# Designing a minibinder against a MazG-related protein

The target was a MazG-related protein from Bacteria candidate phyla.

Target sequence: MNKQAPREALQWITDILLQHKIPFQITGGLAGIVYGSGRSLNDIDIDVPEDRMQEIVSDVKKYIEFGPERYKDENWDLMVLTLNYKGQSIDLGGTDTTKTFDKNHKQWFLAPCNLSSAQIHDVLGTPLPVVHPKDYIIYKRSLNRTIHGEAIDQIDAVAAENFLRSQ

Starting binder: MSKRAELLLIFLANIEDLEDKVEQVKGFMSLVDKEEALEILEAIIEALSKTPSEENEKLIEEIRKIYEKIKSQ

Folding the sequences together gives this model.
Amino acid sequence: MNKQAPREALQWITDILLQHKIPFQITGGLAGIVYGSGRSLNDIDIDVPEDRMQEIVSDVKKYIEFGPERYKDENWDLMVLTLNYKGQSIDLGGTDTTKTFDKNHKQWFLAPCNLSSAQIHDVLGTPLPVVHPKDYIIYKRSLNRTIHGEAIDQIDAVAAENFLRSQ
Amino acid sequence: MSKRAELLLIFLANIEDLEDKVEQVKGFMSLVDKEEALEILEAIIEALSKTPSEENEKLIEEIRKIYEKIKSQ
């Protein structure tokens, strides 16, 4: 795997967010890697305020694959802006109106992100705000997906639980 | 001001509690070398000094403690 391409994409998007003074946090599989999941990186997932997404459209326009637009599937109902930067997928997800489907309770919950709770961690060599491990555990256990026979969200939740214990 | 200093400033502005701000500054400083840490902290103090408030004065006071501790290492 080419670790340089994810680092370049991460730096590119976070520089744009910084230029616009948009608060954000790293989440998803990349946050799991930060907490020690051992899984390979696929998408770079970043939480941003959905009402700020339009501000960066002109800066990212040629890399947009979808949005900014409301998106719903069996797991999420949220504003997204999906980018592909030189082969690296980047998903910007809204913080305030996001709903997730809780597989344990079999119902939808409003699940806003609390960016003020984010923690600074090393993300691919750069200090960046990352979703708080307590919030991440709740999110991952609720999402509880199995992909290709692998309980990916459970693996991520366990990594964050172990991270908290080692603090 | 460097990009890392600017990032930390934006992140701190999104935090309300002083103790939480201080904890995140310490966390950030643990991820950079001594020379870079001192440069970032100087930039943050300078930026906060330009917008004086009771809150910013308290934060500057705490950041100076972190600065002096790192400098003495």
């Amino acid at each position: 795997m080419n670790k340089q391409a994810p680092r370049e994409a991460l730096q590119w998007i976070t520089d744009i967010l910084l230029q616009h003074k948009i608060p954000f946090q790293i989440t998803g599989g990349l946050a799991g890697i930060v907490y020690g999941s051992g899984r390979s990186l696929n998408d770079i997932d970043i939480d941003v305020p959905e009402d700020r997404m339009q501000e960066i459209v002109s800066d990212v326009k040629k890399y947009i694959e979808f949005g900014p637009e409301r998106y719903k599937d069996e797991n999420w109902d949220l504003m997204v802006l999906t980018l592909n930067y030189k082969g690296q997928s980047i998903d910007l997800g809204g913080t305030d109106t996001t709903k997730t489907f809780d597989k344990n309770h079999k119902q939808w919950f409003l699940a806003p992100c609390n960016l003020s709770s984010a923690q600074i961690h090393d993300v691919l060599g750069t200090p960046l705000p990352v979703v708080h491990p307590k919030d991440y555990i709740i999110y991952k256990r609720s999402l509880n997906r199995t992909i290709h026979g692998e309980a990916i969200d459970q693996i991520d939740a366990v990594a964050a639980e172990n991270f908290l214990r080692s603090q | 001001m460097s990009k890392r200093a600017e990032l930390l400033l934006i992140f701190l502005a999104n935090i309300e509690d002083l103790e939480d701000k201080v904890e995140q500054v310490k966390g950030f400083m643990s991820l950079v070398d001594k020379e870079e840490a001192l440069e970032i902290l100087e930039a943050i103090i300078e930026a906060l000094s330009k917008t004086p408030s009771e809150e910013n004065e308290k934060l500057i006071e705490e950041i100076r403690k972190i600065y002096e501790k790192i400098k003495s290492q």

The structures and outcomes described here are model predictions, and none has been tested in the lab.

## Helix 1 and the target's Leu18

The first round changed the binder's leucine 7 to isoleucine. Leu7, in helix 1, had nestled against the target's Leu18, Phe24 and Leu128. The result was a large predicted loss relative to the starting design, which served as the reference. The binder could no longer be placed reliably, perhaps because isoleucine branches closer to the backbone and fits this hydrophobic patch poorly.

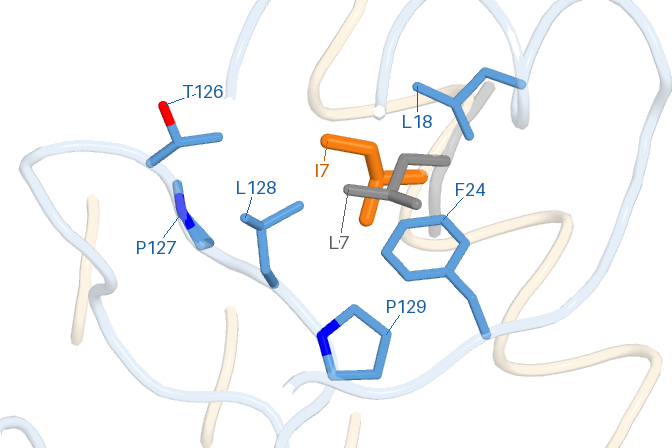
Leucine 7 to isoleucine near target Leu18, Phe24 and Leu128, with the old side chain gray, the new one orange and the target's residues blue. Dashes in these pictures mark polar contacts in a single prediction; only those that persist from model to model count as bonds in the text.

Round 2 took glutamate 6 to alanine. Glu6 had touched the target's Leu18 and formed a salt bridge with its Lys21. This was expected to reduce affinity. Alanine still reached Leu18, so the missing charge pair was a plausible cost in this background.

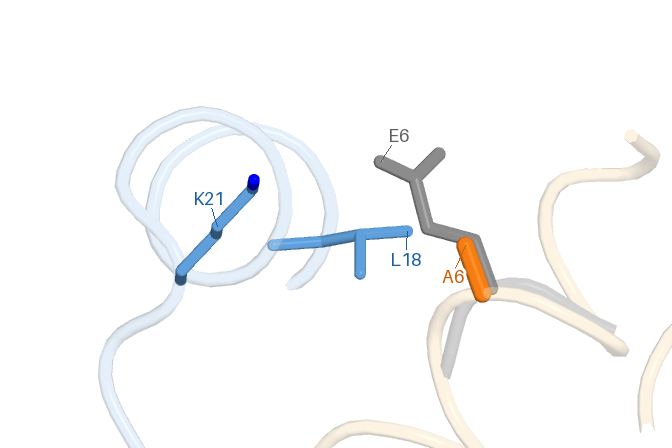
Glutamate 6 to alanine, with target Leu18 and Lys21.

Round 3 combined lysine 3 to alanine, asparagine 14 to methionine and aspartate 17 to serine. Lys3 had paired with the target's Asp15 and touched its Leu18, Asn14 had grazed target Pro23, Leu115 and Ser116, and Asp17, in a loop, had no lasting contact. The variant was inferior by the score. Met14 settled against the residues asparagine had grazed, but Ala3 gave up the salt bridge, which may have outweighed that packing.

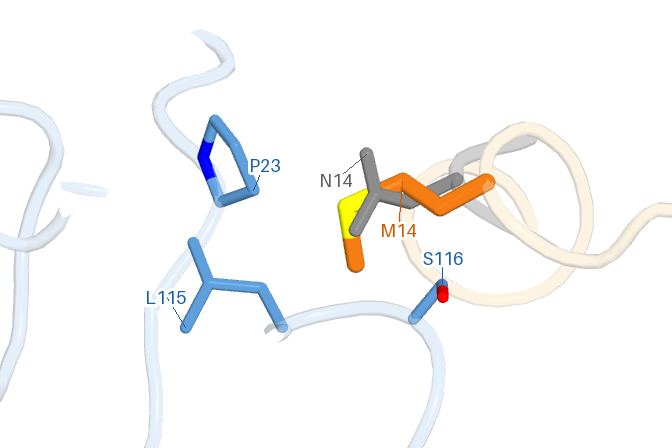
Asparagine 14 to methionine, with target Pro23, Leu115 and Ser116.

## Both helices and the target's strands

Round 4 changed phenylalanine 11 to methionine, phenylalanine 28 to arginine and leucine 31 to isoleucine. Phe11, in helix 1, had covered the target's Ala118, Ile120 and Pro129. From helix 2, Phe28 had met target Ile120 and Pro127, and Leu31 target His121, Asp122 and Pro127. The trio was predicted to destabilize the complex severely, and no dependable binding mode emerged. Removing both rings from a largely nonpolar surface was a likely cause, though the substitutions could not be separated.

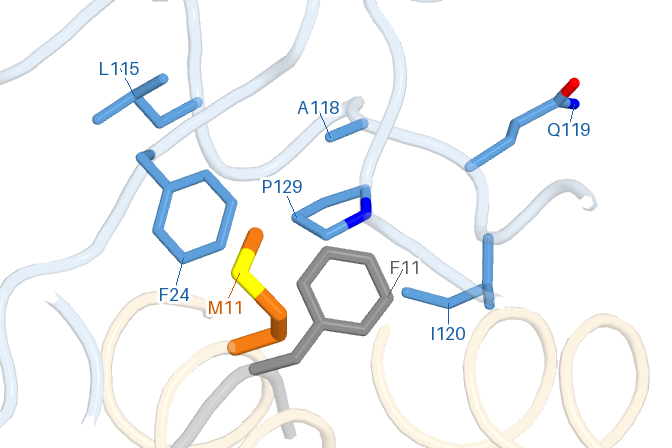
Phenylalanine 11 to methionine, with target Ala118, Ile120 and Pro129.

Round 5 changed only phenylalanine 11 to isoleucine, replacing the ring over target Ala118, Ile120 and Pro129. It was expected to hurt badly, and the binder's position became uncertain. Isoleucine is also hydrophobic, so the site seemed to depend on shape, perhaps a flat ring.

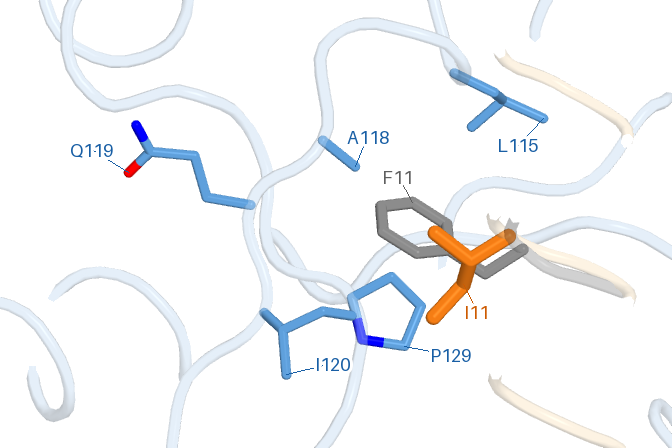
Phenylalanine 11 to isoleucine, with target Ala118, Ile120 and Pro129.

## The helix 1 face near the target's Asp15 and Lys21

In round 6, lysine 3 to glutamate reversed the charge that had paired with the target's Asp15. This brought a predicted loss. Glu3 kept lysine's contact with target Leu18 but sat close to Asp15, probably turning attraction into repulsion.

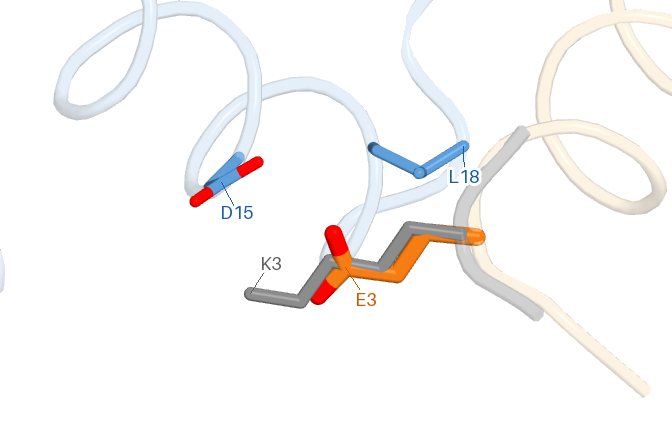
Lysine 3 to glutamate, with target Asp15 and Leu18.

Round 7 changed isoleucine 10 to leucine, where the side chain had rested on the target's Leu18 and Lys21. The substitution was expected to enhance affinity greatly, and this design became the reference. Leu10 had the same partners, so the contacts alone did not explain the improvement. Leucine may have fitted them better, and it generally favors helices more than isoleucine does.

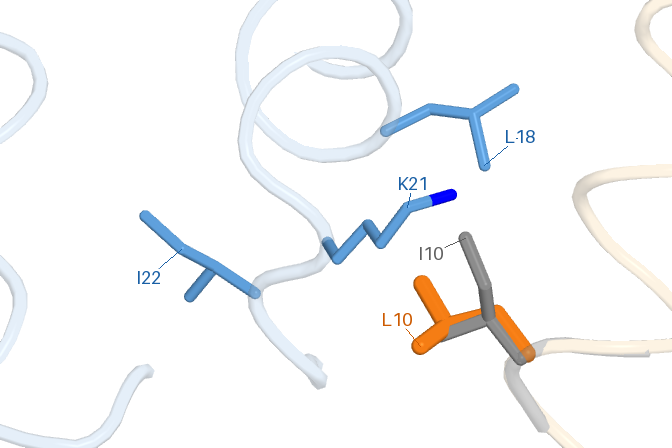
Isoleucine 10 to leucine, with target Leu18, Lys21 and Ile22.

Round 8 tried glutamate 6 to isoleucine. In the new reference, Glu6 had touched target Leu18 without a steady salt bridge. The variant was far inferior by the score. Ile6 made no persistent contact, and the binder's Leu10 also left Leu18, while its Leu7 and Phe11 picked up target Pro129 and Gln119. The branched side chain may have shifted how the helix sat.

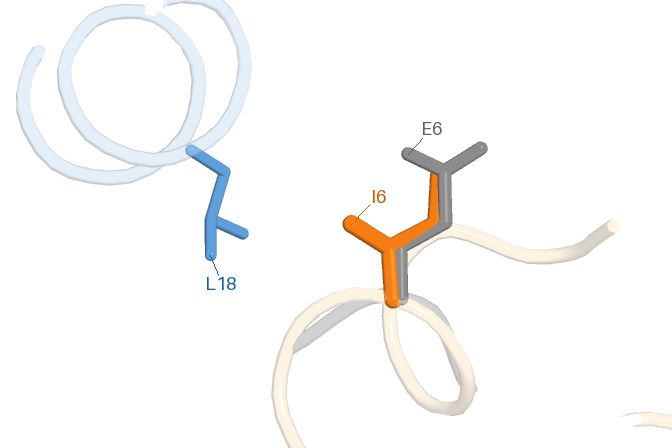
Glutamate 6 to isoleucine, with target Leu18.

## Around the target's Ile120, Pro127 and Pro129

Round 9 changed phenylalanine 28 to lysine, replacing the ring against the target's Ile120 and Pro127. A large predicted loss followed, with no convincing placement of the binder. As with the earlier arginine, a charge probably suited this nonpolar surface poorly.

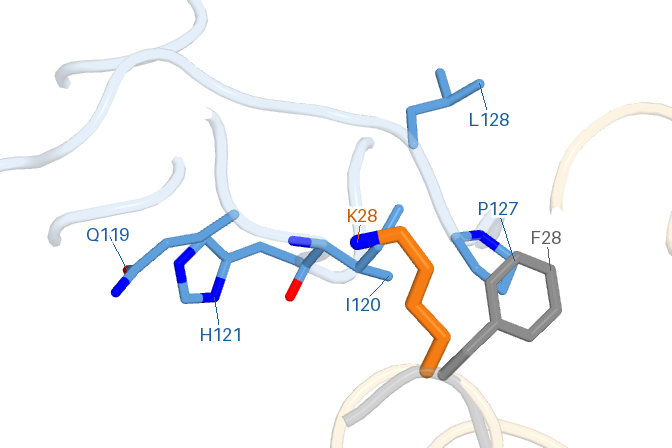
Phenylalanine 28 to lysine, laid onto the earlier design's pose, with target Ile120 and Pro127.

Round 10 brought glutamate 6 to aspartate, leucine 31 to phenylalanine and valine 32 to leucine. Glu6 had touched target Leu18, Leu31 had lain against target His121, Asp122 and Pro127, and the loop residue Val32 had brushed Pro127. The combination was expected to reduce affinity sharply and left the binding mode unresolved. Larger neighbors may have crowded Pro127, or aspartate may have weakened helix 1.

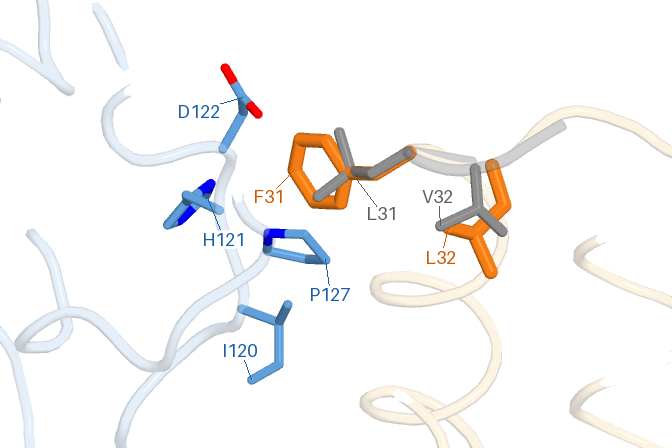
Leucine 31 to phenylalanine and valine 32 to leucine, with target His121, Asp122 and Pro127.

Round 11 tested phenylalanine 11 to tryptophan, over the target's Ala118, Ile120 and Pro129. This was predicted to destabilize the complex strongly, and the binder found no reliable position. Aromatic character was apparently insufficient, and the double ring may have been too bulky.

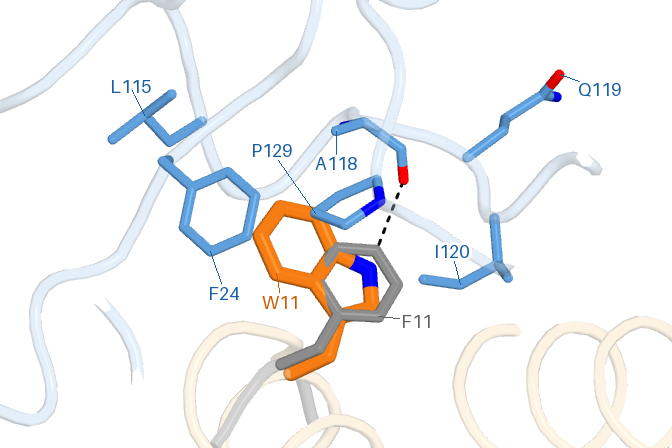
Phenylalanine 11 to tryptophan, with target Ala118, Ile120 and Pro129.

## From the target's Pro23 to its Gln119

Round 12 changed asparagine 14 to glutamine at the end of helix 1, where Asn14 had only skimmed target Pro23, Leu115 and Ser116. It was expected to help, and was carried into the reference alongside Leu10. Gln14 rested against Pro23, as methionine had, suggesting that a longer side chain bridged the gap.

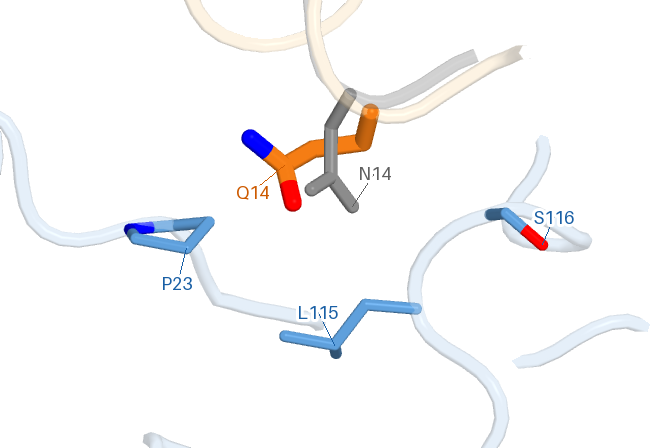
Asparagine 14 to glutamine, with target Pro23, Leu115 and Ser116.

Round 13 joined lysine 3 to glutamate, isoleucine 15 to leucine and glutamine 24 to tyrosine. Lys3 had paired with target Asp15, and the loop residue Ile15 had grazed target Ser116. Gln24, in helix 2, had touched the target's Gln119 and hydrogen-bonded to its Ile120 backbone. The predicted loss was large, and no trustworthy complex resulted. The charge reversal had already been unfavorable alone, and replacing Gln24 may have compounded it.

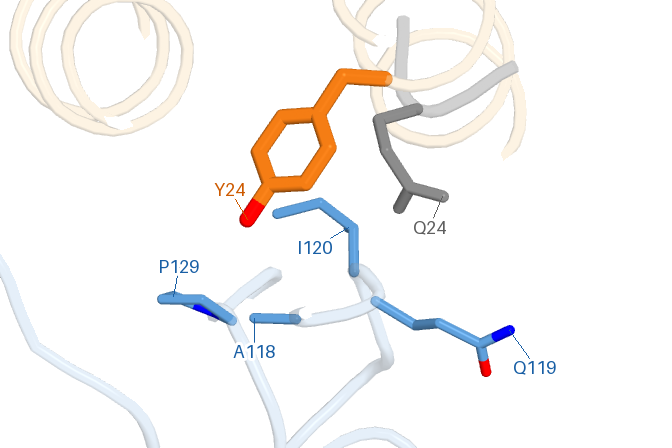
Glutamine 24 to tyrosine, with target Ala118, Gln119 and Ile120.

In round 14, leucine 10 to alanine trimmed the side chain lying on target Leu18 and Lys21. This was expected to hurt considerably. Ala10 scarcely reached Leu18, and new hydrogen bonds from the binder's Arg4 and Gln14 to the target backbone apparently could not replace the lost hydrophobic packing.

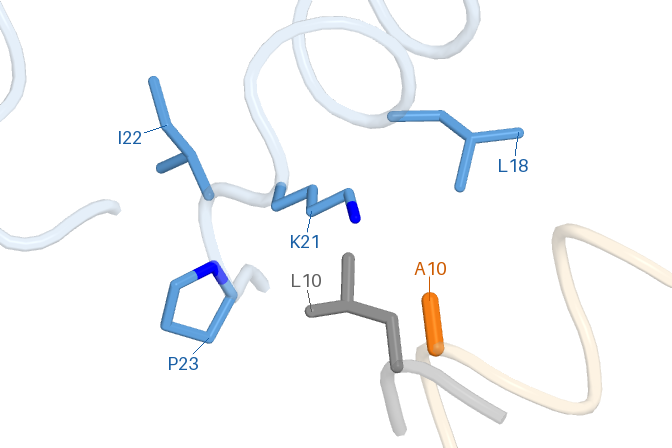
Leucine 10 to alanine, with target Leu18, Lys21 and Pro23.

## Along the target's Ala118 to His121

Round 15 combined glutamate 6 to alanine, phenylalanine 11 to histidine and glycine 27 to alanine. Glu6 had touched target Leu18, Phe11 had covered target Ala118, Ile120 and Pro129, and Gly27, in helix 2, had no regular partner. The variant was superior by the score, and all three substitutions entered the reference.

His11 preserved the ring's packing and added a hydrogen bond to the Ala118 backbone. Ala6 kept the Leu18 contact, and Ala27 brushed Ile120. Elsewhere, the binder's Leu10 reached target Pro23, its Gln24 hydrogen-bonded to target Gln119, and its Arg4 to the target's Gly125 backbone. The new bonds may have contributed, as may alanine's preference for helices, but no single substitution could be credited. Ala6, unfavorable in round 2, perhaps cost less now that Glu6 had no salt bridge to lose.

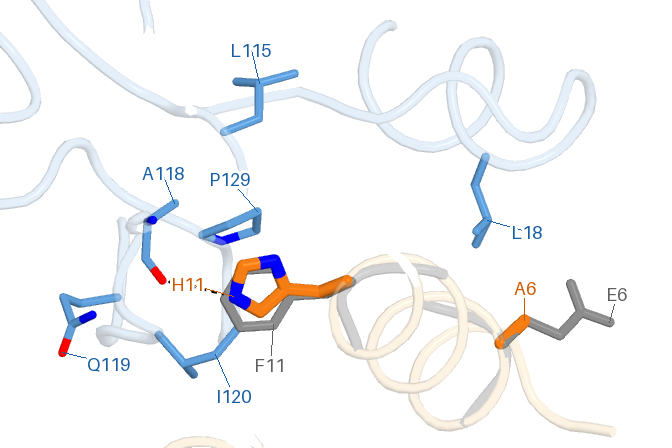
Phenylalanine 11 to histidine and glutamate 6 to alanine, with target Leu18, Ala118, Ile120 and Pro129.

Round 16 changed alanine 27 to tryptophan, enlarging a residue that had just brushed target Ile120. It was expected to reduce affinity substantially. Trp27 lay against target Ile120 and His121 and hydrogen-bonded to the Ile120 backbone, but the binder's Gln24 lost its hold on target Gln119. The bulky ring seemed to gain its contacts at a neighbor's expense.

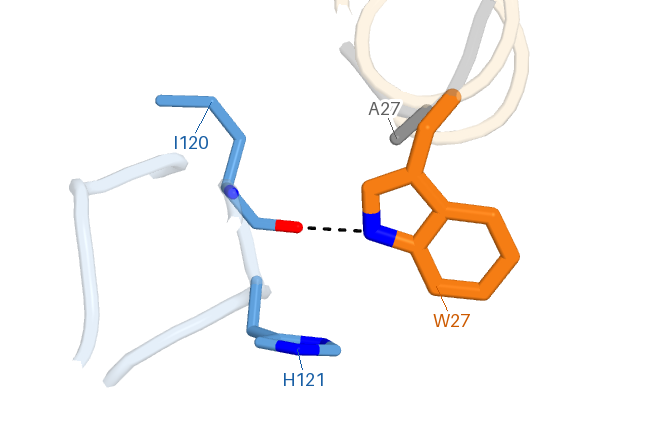
Alanine 27 to tryptophan, with target Ile120 and His121.

Round 17 made glutamine 24 to alanine, alanine 27 to leucine and phenylalanine 28 to leucine. Gln24 had hydrogen-bonded to target Gln119 and the Ile120 backbone, Ala27 had grazed Ile120, and Phe28 had met Ile120 and Pro127. Together they were predicted to destabilize the complex. Leu28 kept the ring's partners and Leu27 reached Gln119, but Ala24 made neither hydrogen bond. That was one plausible cost, along with contacts lost from helix 1.

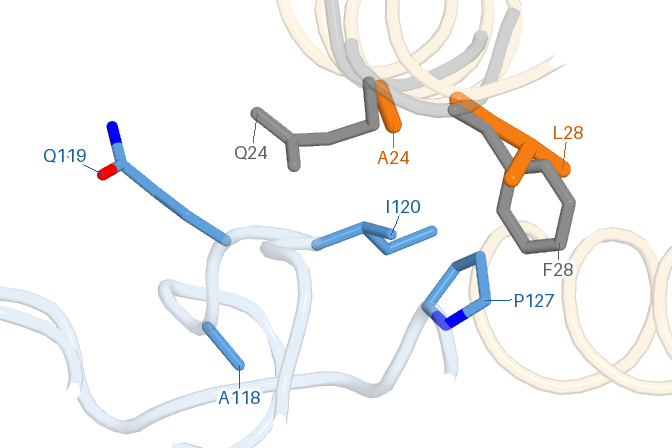
Phenylalanine 28 to leucine and glutamine 24 to alanine, with target Gln119, Ile120 and Pro127.

Round 18 took histidine 11 to tyrosine. His11 had hydrogen-bonded to the target's Ala118 backbone while covering Ala118, Ile120 and Pro129. Tyrosine proved inferior by the score. It retained those interactions, but the binder's Leu10 left target Pro23 and its Gln24 lost the bond to target Gln119. The longer side chain may have nudged both helices, consistent with a site suited to a compact ring.

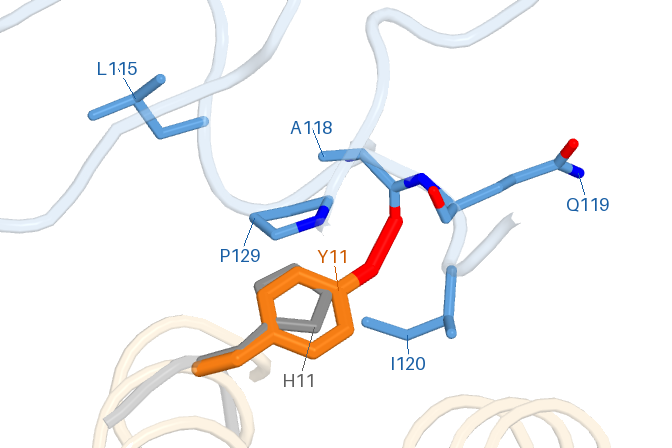
Histidine 11 to tyrosine, with target Ala118, Ile120 and Pro129.

## The rim near the target's Gly125

Round 19 changed arginine 4 to serine. Arg4 had leaned on the target's Pro127 and hydrogen-bonded to its Gly125 backbone. Predicted affinity was essentially unchanged, and the reference stood. Ser4 had no lasting contact, but the binder's Lys3 gained hydrogen bonds to target Gln11 and Thr14, which may have compensated.

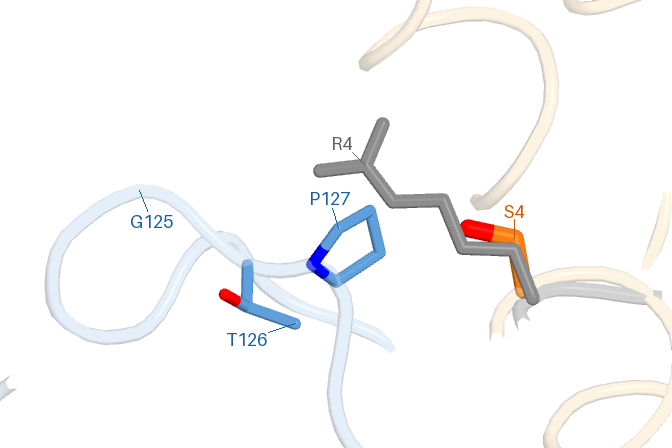
Arginine 4 to serine, with target Gly125, Thr126 and Pro127.

## What this target wants from a binder

The best design came from round 15 and carried Ala6, Leu10, His11, Gln14 and Ala27. It was far superior to the start by the score, with a confidently modelled interface.

Final binder: MSKRAALLLLHLAQIEDLEDKVEQVKAFMSLVDKEEALEILEAIIEALSKTPSEENEKLIEEIRKIYEKIKSQ

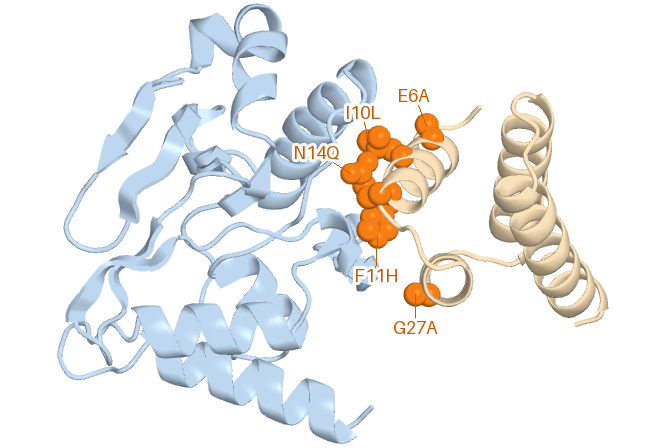
The final complex, with the target pale blue, the binder pale orange and the side chains that differ from the start as orange spheres.

On helix 1, the predictions favored leucine at binder positions 7 and 10, around the target's Leu18. They also favored a positive charge at position 3, opposite target Asp15, and glutamine at 14, reaching target Pro23. Position 11 suited a compact, flat ring over target Ala118, Ile120 and Pro129, with histidine also offering a backbone hydrogen bond. Alanine at 6 was supported only in combination, and Arg4 appeared replaceable.

On helix 2, they favored a small residue at 27 and nonpolar packing from Phe28 against target Ile120 and Pro127. Gln24, with its hydrogen bonds to target Gln119 and Ile120, and Leu31, on target Pro127, looked worth keeping, although neither was changed alone.

The predictions argued against isoleucine at binder positions 6, 7, 10 and 11, alanine at 10, larger rings at 11, tryptophan at 27, a negative charge at 3 and a positive charge at 28. Extra contacts from a bigger side chain were not enough when its neighbors lost theirs.